# Designing an antibody Fv against a carboxymuconolactone decarboxylase-like protein

One lysine on our target offers an antibody two kinds of grip: a charged side chain for a salt bridge and a backbone for hydrogen bonding. It sits in a helix of a bacterial carboxymuconolactone decarboxylase-like domain-containing protein.

The target: MENRKENWKYFITHYPKAHEAYTAFGKALEEETSLDKRTSALIKVGIAAASQYDYALRSHIEKALRAGCTPNEVEHAILLTATTAGFPRMMAALLIFREEVKKEEVKKEGEK

The starting Fv: VH: EVQLVQSGAEVKKPGSSVKVSCKASGGTFSKSAISWVRQAPGQGLEWMGVILLYLDKTNYAQKFQGRVTITADESTSTAYMELSSLRSEDTAVYYCARRLDSPELKYYWGQGTLVTVSS VL: NFMLTQPHSVSESPGKTVTISCTRSSGNIRRYLVQWYQQRPGSAPTTVIYENKKRASGVPDRFSGSIDSSSNSASLTISGLKTEDEADYYCQSDGDDYAPRVFGGGTKLTVL

Computed backbone of the complex, before any changes:
């Protein structure tokens, strides 16, 4: 986590023009799509889950929830990767999801 | 059945604080988003902030940043909104609104709490 | 930051159809989700439409929601108007990330 934040800061600092262009490209993709931000966020969760990029997956889970997806919808996006990317990859992503969402059956602050 | 029951009306002096409660029933409280919205007399709805219980994250409207605090107590399924440094223009009905983690993605509203700020 | 603009008032006769517009000032409205709330005098708001076009439980099917990307607007359409539909109607949407949740200014519907 700290290494990824440090590496991202290094990229932004040393390549500000490349960063600006990449950000503009991403914005253009989102603005020109026929998909709402909720649908787009769920697709990115599925891609991250299938690719096993743990830090990216955590970020996309949070972004999807902030975009208006419910916890159940994000969980189901992850579950759907089982038949495309494999059951073990889906299970690993599911554990990360449970860690990111405030949990009732996993450790949570002051178990309620 | 989903219900949101808010605390009773309050009369406050300028410069003081008010804390309004919103007790939720039905559904899973910790998988809710709870917003606070106010409505001054004769005016429209104004969003104040939200707590995403499933992320334990809050977000406040810029107008209220520094004056509003939204919290929740999961053991009592109750959300709270505290507004400090009250002024007469803070006189309004304050609503809580809940979005559930359900297939229907429905928003429920509390009955409202009148807060009157007068010297 | 963005604004949602609604007409201040609309009126129509019982049995007719009315459409209330909600125009978004920036960002493609198709990317974000729009909710519609009904507020009768002296009462708390209630949800009539969520996620652009989904009716809340108990809302008659004469209420419908739609999105028009070309005008960057959402619409609430009420057909077969009844006197009980007389109320204030608010649209609501959000932006990116922890983006502010914004209400339109409200539209007073009068059924004459």
């Amino acid at each position: 986590m700290e290494n990824r934040k440090e590496n991202w800061k290094y990229f932004i600092t040393h390549y500000p023009k490349a960063h600006e262009a990449y950000t503009a490209f991403g914005k253009a993709l989102e603005e020109e799509t026929s998909l709402d931000k909720r649908t787009s966020a769920l697709i990115k969760v599925g891609i991250a889950a299938a690719s096993q990029y743990d830090y990216a997956l955590r970020s996309h889970i949070e972004k999807a929830l902030r975009a208006g997806c419910t916890p159940n919808e994000v969980e189901h996006a992850i579950l759907l990767t089982a038949t495309t990317a494999g059951f073990p990859r889906m299970m690993a992503a599911l554990l990360i999801f449970r860690e990111e969402v405030k949990k009732e059956e996993v450790k949570k602050e002051g178990e309620k | 059945e989903v219900q949101l029951v808010q605390s009773g009306a309050e009369v406050k002096k300028p410069g003081s604080s008010v804390k309004v409660s919103c007790k939720a029933s039905g559904g899973t409280f910790s998988k809710s988003a709870i917003s606070w919205v106010r409505q001054a007399p004769g005016q429209g709805l104004e969003w104040m902030g939200v707590i995403l219980l499933y992320l334990d994250k809050t977000n406040y409207a810029q107008k209220f940043q520094g004056r509003v605090t939204i919290t929740a107590d999961e053991s009592t399924s109750t959300a709270y909104m505290e507004l400090s440094s009250l002024r007469s223009e803070d006189t309004a009905v304050y609503y809580c609104a809940r979005r559930l983690d359900s297939p229907e993605l429905k928003y429920y509203w509390g009955q409202g709490t009148l807060v009157t700020v007068s010297s | 930051n963005f604004m949602l603009t609604q007409p201040h008032s609309v009126s129509e006769s019982p049995g007719k159809t009315v459409t209330i517009s909600c125009t978004r000032s920036s960002g493609n409205i198709r990317r974000y989700l729009v909710q519609w709330y009904q507020q009768r005098p002296g009462s708390a708001p209630t949800t009539v439409i969520y996620e652009n076009k989904k009716r809340a439980s108990g809302v008659p099917d004469r209420f419908s929601g739609s999105i028009d990307s070309s005008s960057n607007s959402a619409s609430l359409t009420i057909s077969g108007l009844k006197t009980e539909d007389e109320a204030d109607y608010y649209c609501q949407s959000d932006g990116d990330d922890y983006a502010p949740r914004v209400f339109g200014g409200g539209t007073k519907l009068t059924v004459l």

That lysine is Lys37, and VL loops gather around it, while VH meets the stretch from Glu62 to Asn72 and reaches Lys102. Binder residues are marked VH or VL and numbered sequentially along each chain; unmarked residues belong to the target. Every structure and outcome here is a computed prediction, untested by experiment.

1. Is binding lost on changing VL tyrosine 98 to tryptophan? No, it is predicted to improve, and this mutant becomes the working design. Both rings, in CDR-L3, lie against Arg66. The broader indole may suit arginine's flat, charged tip well enough to outweigh the loss of VL Asp97's salt bridge to it.

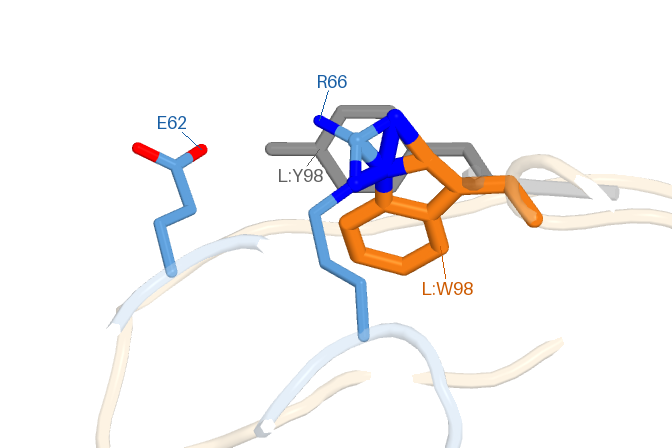
VL tyrosine 98 (gray) to tryptophan (orange), with the target's Glu62 and Arg66 in blue. Here and below, any dashes link polar atoms that lie close in one sampled model; the discussion ignores those that don't recur across predictions.

2. Where does VH lysine 57 to arginine stand against the working design? Level in predicted binding, so lysine stays. Either CDR-H2 side chain pairs with Glu62 while sitting near the positive Arg66, keeping the same mix of attraction and repulsion.

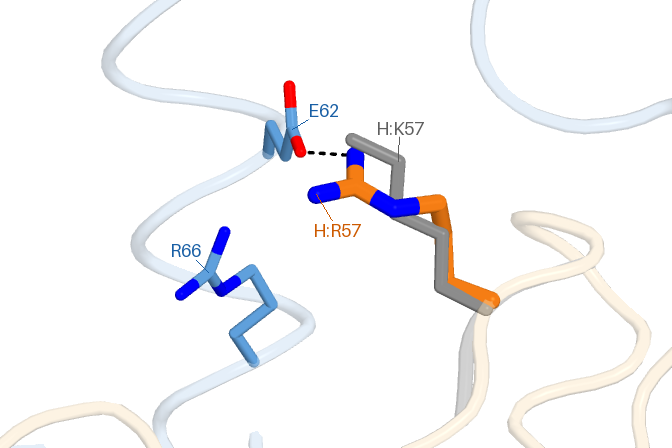
VH lysine 57 to arginine, with Glu62 and Arg66.

3. Does VH aspartate 101 to histidine give better affinity? No, predicted affinity is poorer, and we keep aspartate. From CDR-H3 it hydrogen-bonds to Thr70 and the Asn72 backbone while nestling against Pro71 and Asn72. Histidine manages only a backbone hydrogen bond with Thr70 and contact with Asn72. Although VH Lys31 gains a bond to Asn72, the small carboxylate seems to fit the start of this helix better.

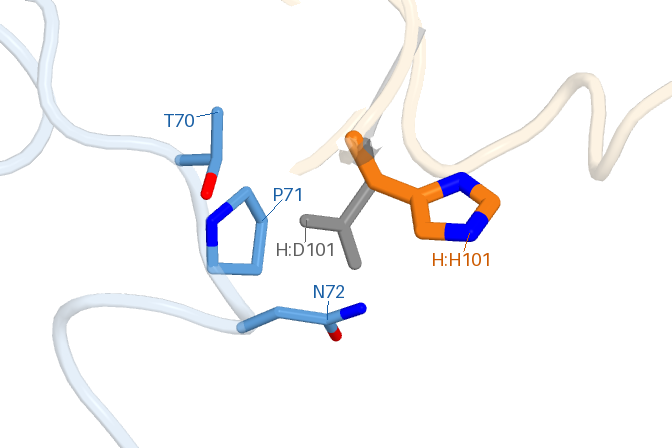
VH aspartate 101 to histidine, with Thr70, Pro71 and Asn72.

4. Would VH tyrosine 54 to phenylalanine, VL asparagine 28 to glutamine and VL aspartate 96 to glutamate make the binder better? Probably not; the prediction is far worse, and we discard them. Beforehand, VH Tyr54 rests on Leu65 and Pro71 and bonds backbone to backbone with Lys102, VL Asn28 grazes Glu31 and Thr33, and VL Asp96 lies near the similarly charged Glu30. Each mutation looks conservative, yet the mutant cannot be placed reliably on the target, and the contacts do not say why.

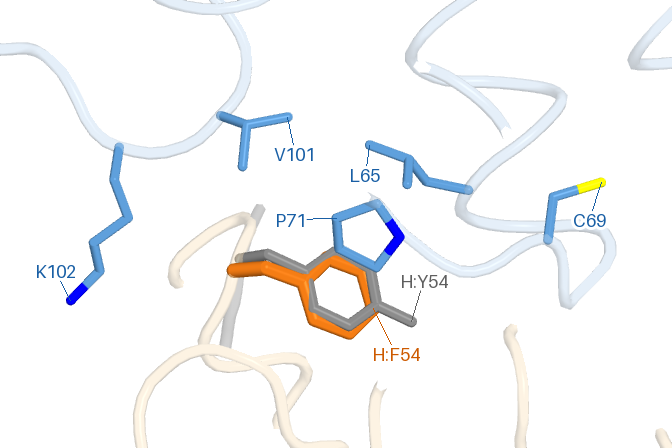
VH tyrosine 54 to phenylalanine, with Leu65, Pro71 and Lys102.

5. Is binding lost with VL leucine 33 to valine and VL glycine 95 to aspartate? No, it is predicted to be preserved, though neither is adopted. The shorter valine in CDR-L1 gives up leucine's contact with Asp36 and Arg38, while the aspartate in CDR-L3 retains glycine's backbone hydrogen bond to Lys37.

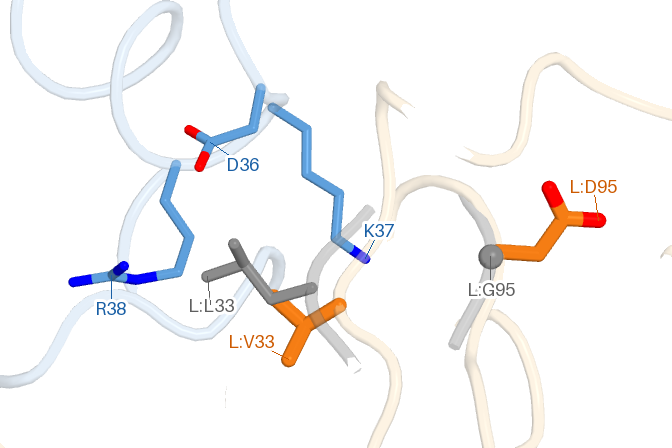
VL leucine 33 to valine and VL glycine 95 to aspartate, with Asp36, Lys37 and Arg38.

6. Where do VH tyrosine 54 to phenylalanine and VH arginine 99 to threonine leave us? Behind the working design in predicted binding, so both are dropped. Phenylalanine still covers Leu65 and Pro71 but lacks the Lys102 backbone bond, and threonine loses arginine's bond from CDR-H3 to the Gly68 backbone. VH Asp101 also slips off Pro71. New links from VH Lys31 to Asn72 and VL Asp97 to Arg66 apparently cannot compensate, and either mutation could be responsible.

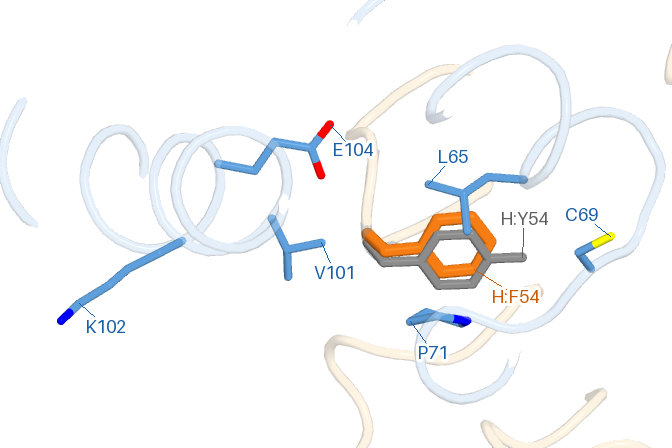
VH tyrosine 54 to phenylalanine, with Leu65, Pro71, Lys102 and Glu104.

7. Does VH aspartate 56 to glutamine raise affinity? No, computed affinity is about equal, and aspartate remains. Glutamine in CDR-H2 settles against Lys102, which aspartate only brushes, but the closer contact brings no evident benefit.

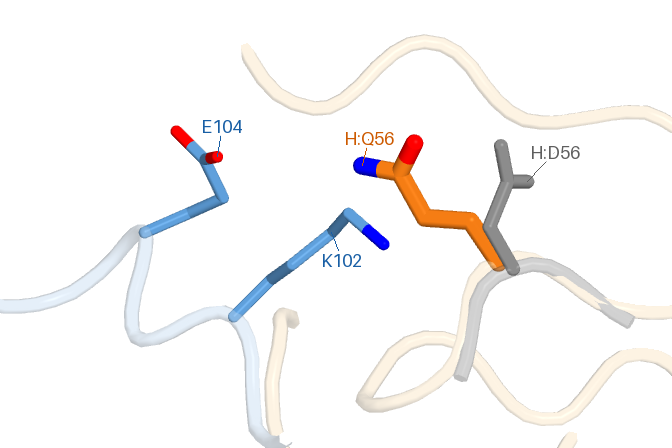
VH aspartate 56 to glutamine, with Lys102 and Glu104.

8. Would VH aspartate 101 to methionine with VL arginine 31 to serine improve the binder? Probably not; it looks far worse in the model, which finds no dependable binding arrangement, so we move on. Methionine removes the carboxylate facing Thr70 and Asn72. Serine cannot reproduce the Glu30 salt bridge of the CDR-L1 arginine, which also bonds backbone to backbone with Lys37. Disturbing both chains' polar contacts at once may be too much.

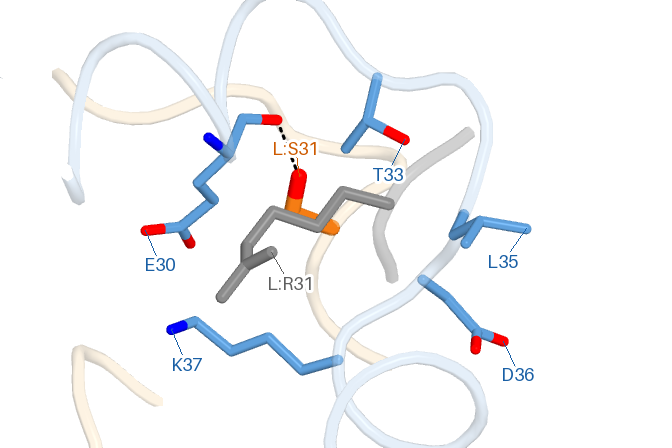
VL arginine 31 to serine, with Glu30, Asp36 and Lys37.

9. Is binding lost with VH leucine 55 to glycine, VH arginine 99 to serine and VL glycine 95 to tyrosine? Yes, predicted binding declines sharply, with no trustworthy complex, and the working design stands. The VH mutations remove side chains that touch Leu65 and bond to Gly68, while tyrosine adds bulk where the VL backbone meets Lys37. Any of these could contribute.

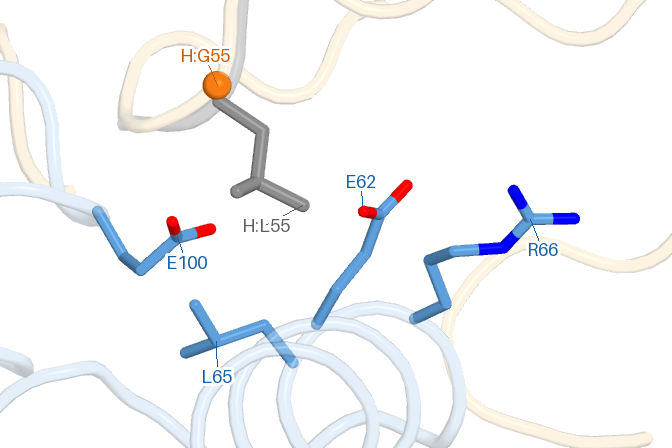
VH leucine 55 to glycine, overlaid on the earlier design's pose, with Glu62, Leu65 and Arg66.

10. Where does VL glutamate 51 to tryptophan stand? Level with the working design in modelled binding, so glutamate stays. From CDR-L2 it forms a salt bridge with Arg38 but lies near the negative Glu73. Tryptophan simply leans on Arg38, perhaps trading the lost attraction for packing and less repulsion.

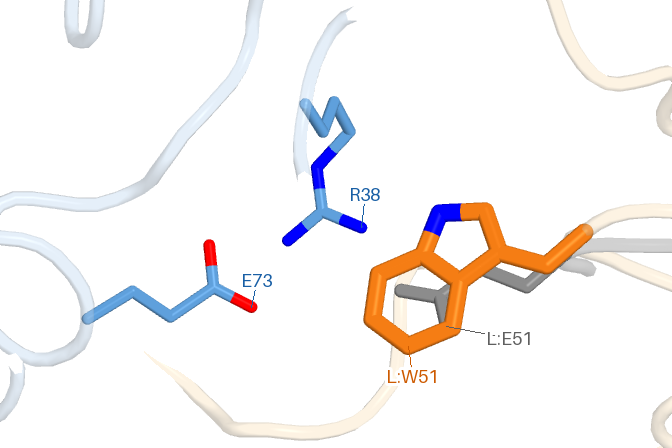
VL glutamate 51 to tryptophan, with Arg38 and Glu73.

11. Do VH aspartate 101 to valine, VL glycine 95 to aspartate and VL tryptophan 98 to arginine give better affinity? No, expected affinity is far poorer, with no convincing fit, and none is kept. Valine's side chain cannot hydrogen-bond to Thr70 or Asn72, and arginine would put a positive charge where the indole meets Arg66. These are the likelier suspects, since mutant 5 tolerates VL Asp95 beside Lys37.

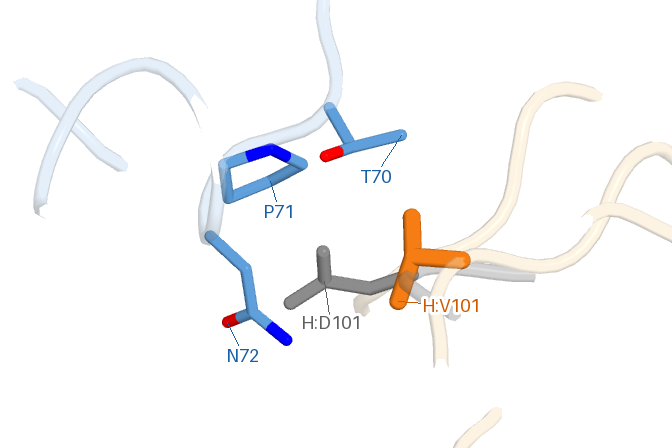
VH aspartate 101 to valine, with Thr70, Pro71 and Asn72.

12. Would VH lysine 31 to leucine and VH leucine 105 to lysine make the binder better? Probably, yes; predicted binding improves, and both enter the working design. In CDR-H1, leucine sits against Pro71, which lysine only skims. In CDR-H3, the new lysine keeps the Thr70 contact and adds a salt bridge to Glu73, despite nearby Arg38. Elsewhere, Glu105 gains contact with VH Thr28 but lies near the negative VH Glu74. Both mutations plausibly match their surroundings better, and we cannot divide the credit.

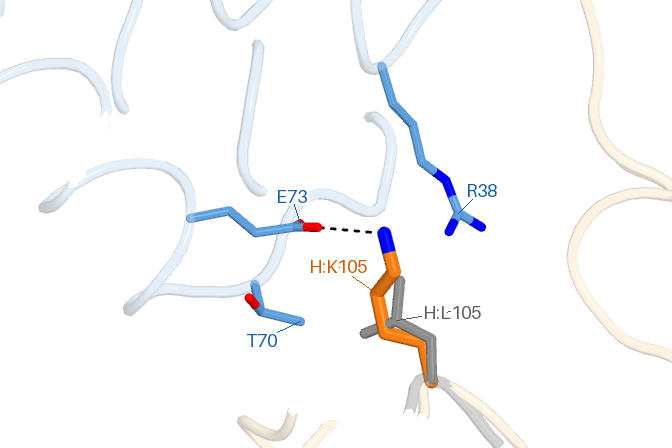
VH leucine 105 to lysine, with Arg38, Thr70 and Glu73.

13. Is binding lost with VH leucine 55 to isoleucine, VL alanine 99 to glutamate and VL arginine 101 to tryptophan? No, a gain is predicted, and all three carry forward. Isoleucine in CDR-H2 keeps Leu65 and also reaches Val101, while VH Thr28 leaves Glu105. Wider hydrophobic contact is a tempting explanation. However, the two CDR-L3 positions, which have no lasting target contact before or after, might act indirectly.

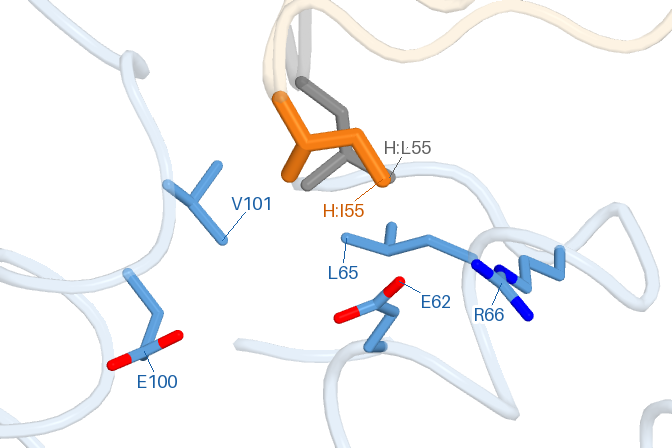
VH leucine 55 to isoleucine, with Leu65 and Val101.

14. Where does VL glycine 95 to tryptophan stand? Far behind in predicted binding, so glycine stays. Its backbone bonds to Lys37, whereas the mutant has no reliable placement on the target. Because aspartate can preserve that bond, the trouble is probably the large ring, a reading that also fits the tyrosine in mutant 9.

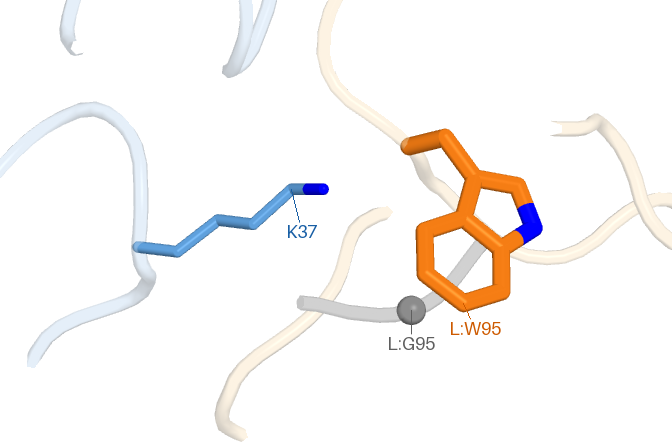
VL glycine 95 to tryptophan, overlaid on the earlier design's pose, with Lys37.

15. Do VL arginine 30 to threonine, VL aspartate 94 to glutamate and VL tryptophan 98 to glutamate give better affinity? No, computed affinity is poorer, and we set them aside. VL Glu94 keeps the Lys37 salt bridge and adds one to Arg38, while VL Glu98 pairs with Arg66, which VH Leu52 and VH Lys57 now touch. Against that, the indole is gone, threonine exchanges contact with Ser34 for a glancing one with Asp36, and VH Lys57 loses Glu62. New salt bridges may not repay lost packing, since charged groups must shed water to pair.

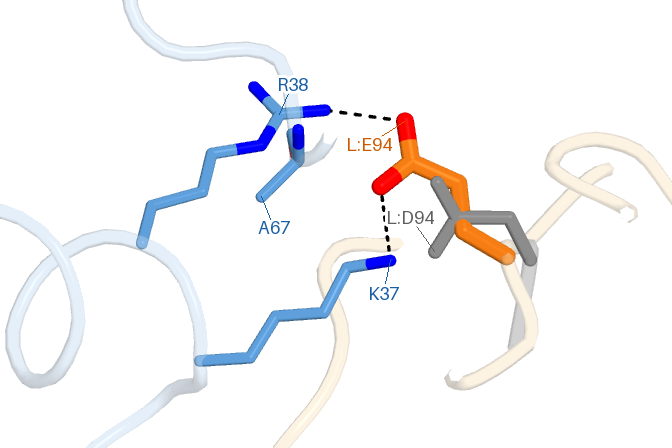
VL aspartate 94 to glutamate, with Lys37, Arg38 and Ala67.

16. Would VL arginine 31 to tyrosine make the binder better? Probably not; predicted binding looks unchanged, and arginine remains. Tyrosine replaces the Glu30 salt bridge with a hydrogen bond, lies along Asp36 and Lys37, and preserves the Lys37 backbone bond. VL Tyr32 leaves Lys37, while VL Asn28 engages Glu31 and VH Leu52 meets Arg66. The gains and losses seem to balance.

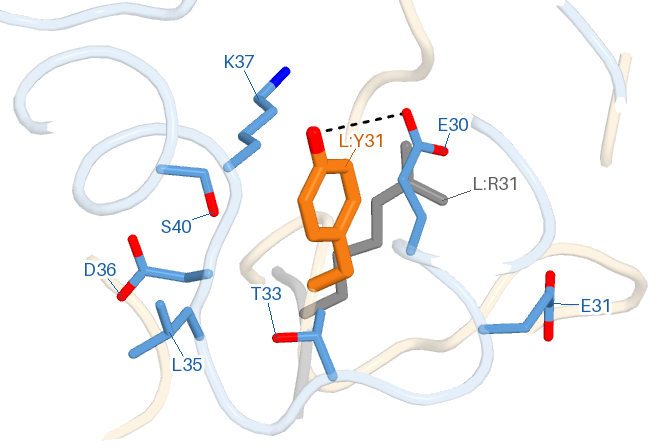
VL arginine 31 to tyrosine, with Glu30, Asp36 and Lys37.

The best design overall is mutant 13, predicted to bind far better than the start. It carries VH Leu31, VH Ile55, VH Lys105, VL Trp98, VL Glu99 and VL Trp101.

Its sequence: VH: EVQLVQSGAEVKKPGSSVKVSCKASGGTFSLSAISWVRQAPGQGLEWMGVILLYIDKTNYAQKFQGRVTITADESTSTAYMELSSLRSEDTAVYYCARRLDSPEKKYYWGQGTLVTVSS VL: NFMLTQPHSVSESPGKTVTISCTRSSGNIRRYLVQWYQQRPGSAPTTVIYENKKRASGVPDRFSGSIDSSSNSASLTISGLKTEDEADYYCQSDGDDWEPWVFGGGTKLTVL

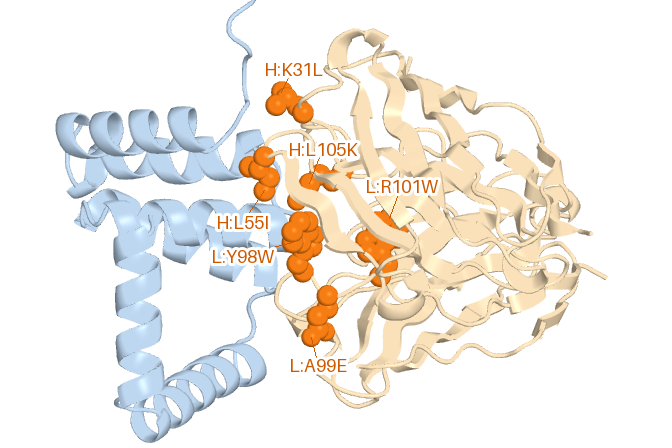
The final complex, with the target pale blue, the binder pale orange and side chains that differ from the start as orange spheres.

So what does this target want? On VH, the predictions favor a small hydrogen-bonding acid, VH Asp101, at Thr70 and Asn72, with VH Arg99 reaching the Gly68 backbone and VH Lys105 facing Glu73. They also favor nonpolar cover over Leu65, Pro71 and Val101, supplied by VH Leu31, VH Tyr54 and VH Ile55. Of these positions, only VH 101 is tested alone.

On VL, they favor a broad aromatic ring at position 98 against Arg66, and a hold on Lys37 through VL Asp94 and the backbones of VL 31 and VL 95. There is room for alternatives at VH 56, VH 57, VL 31 and VL 51. The predictions argue against placing a bulky ring at VL 95, replacing VH Asp101, or assuming that extra salt bridges will make up for lost packing.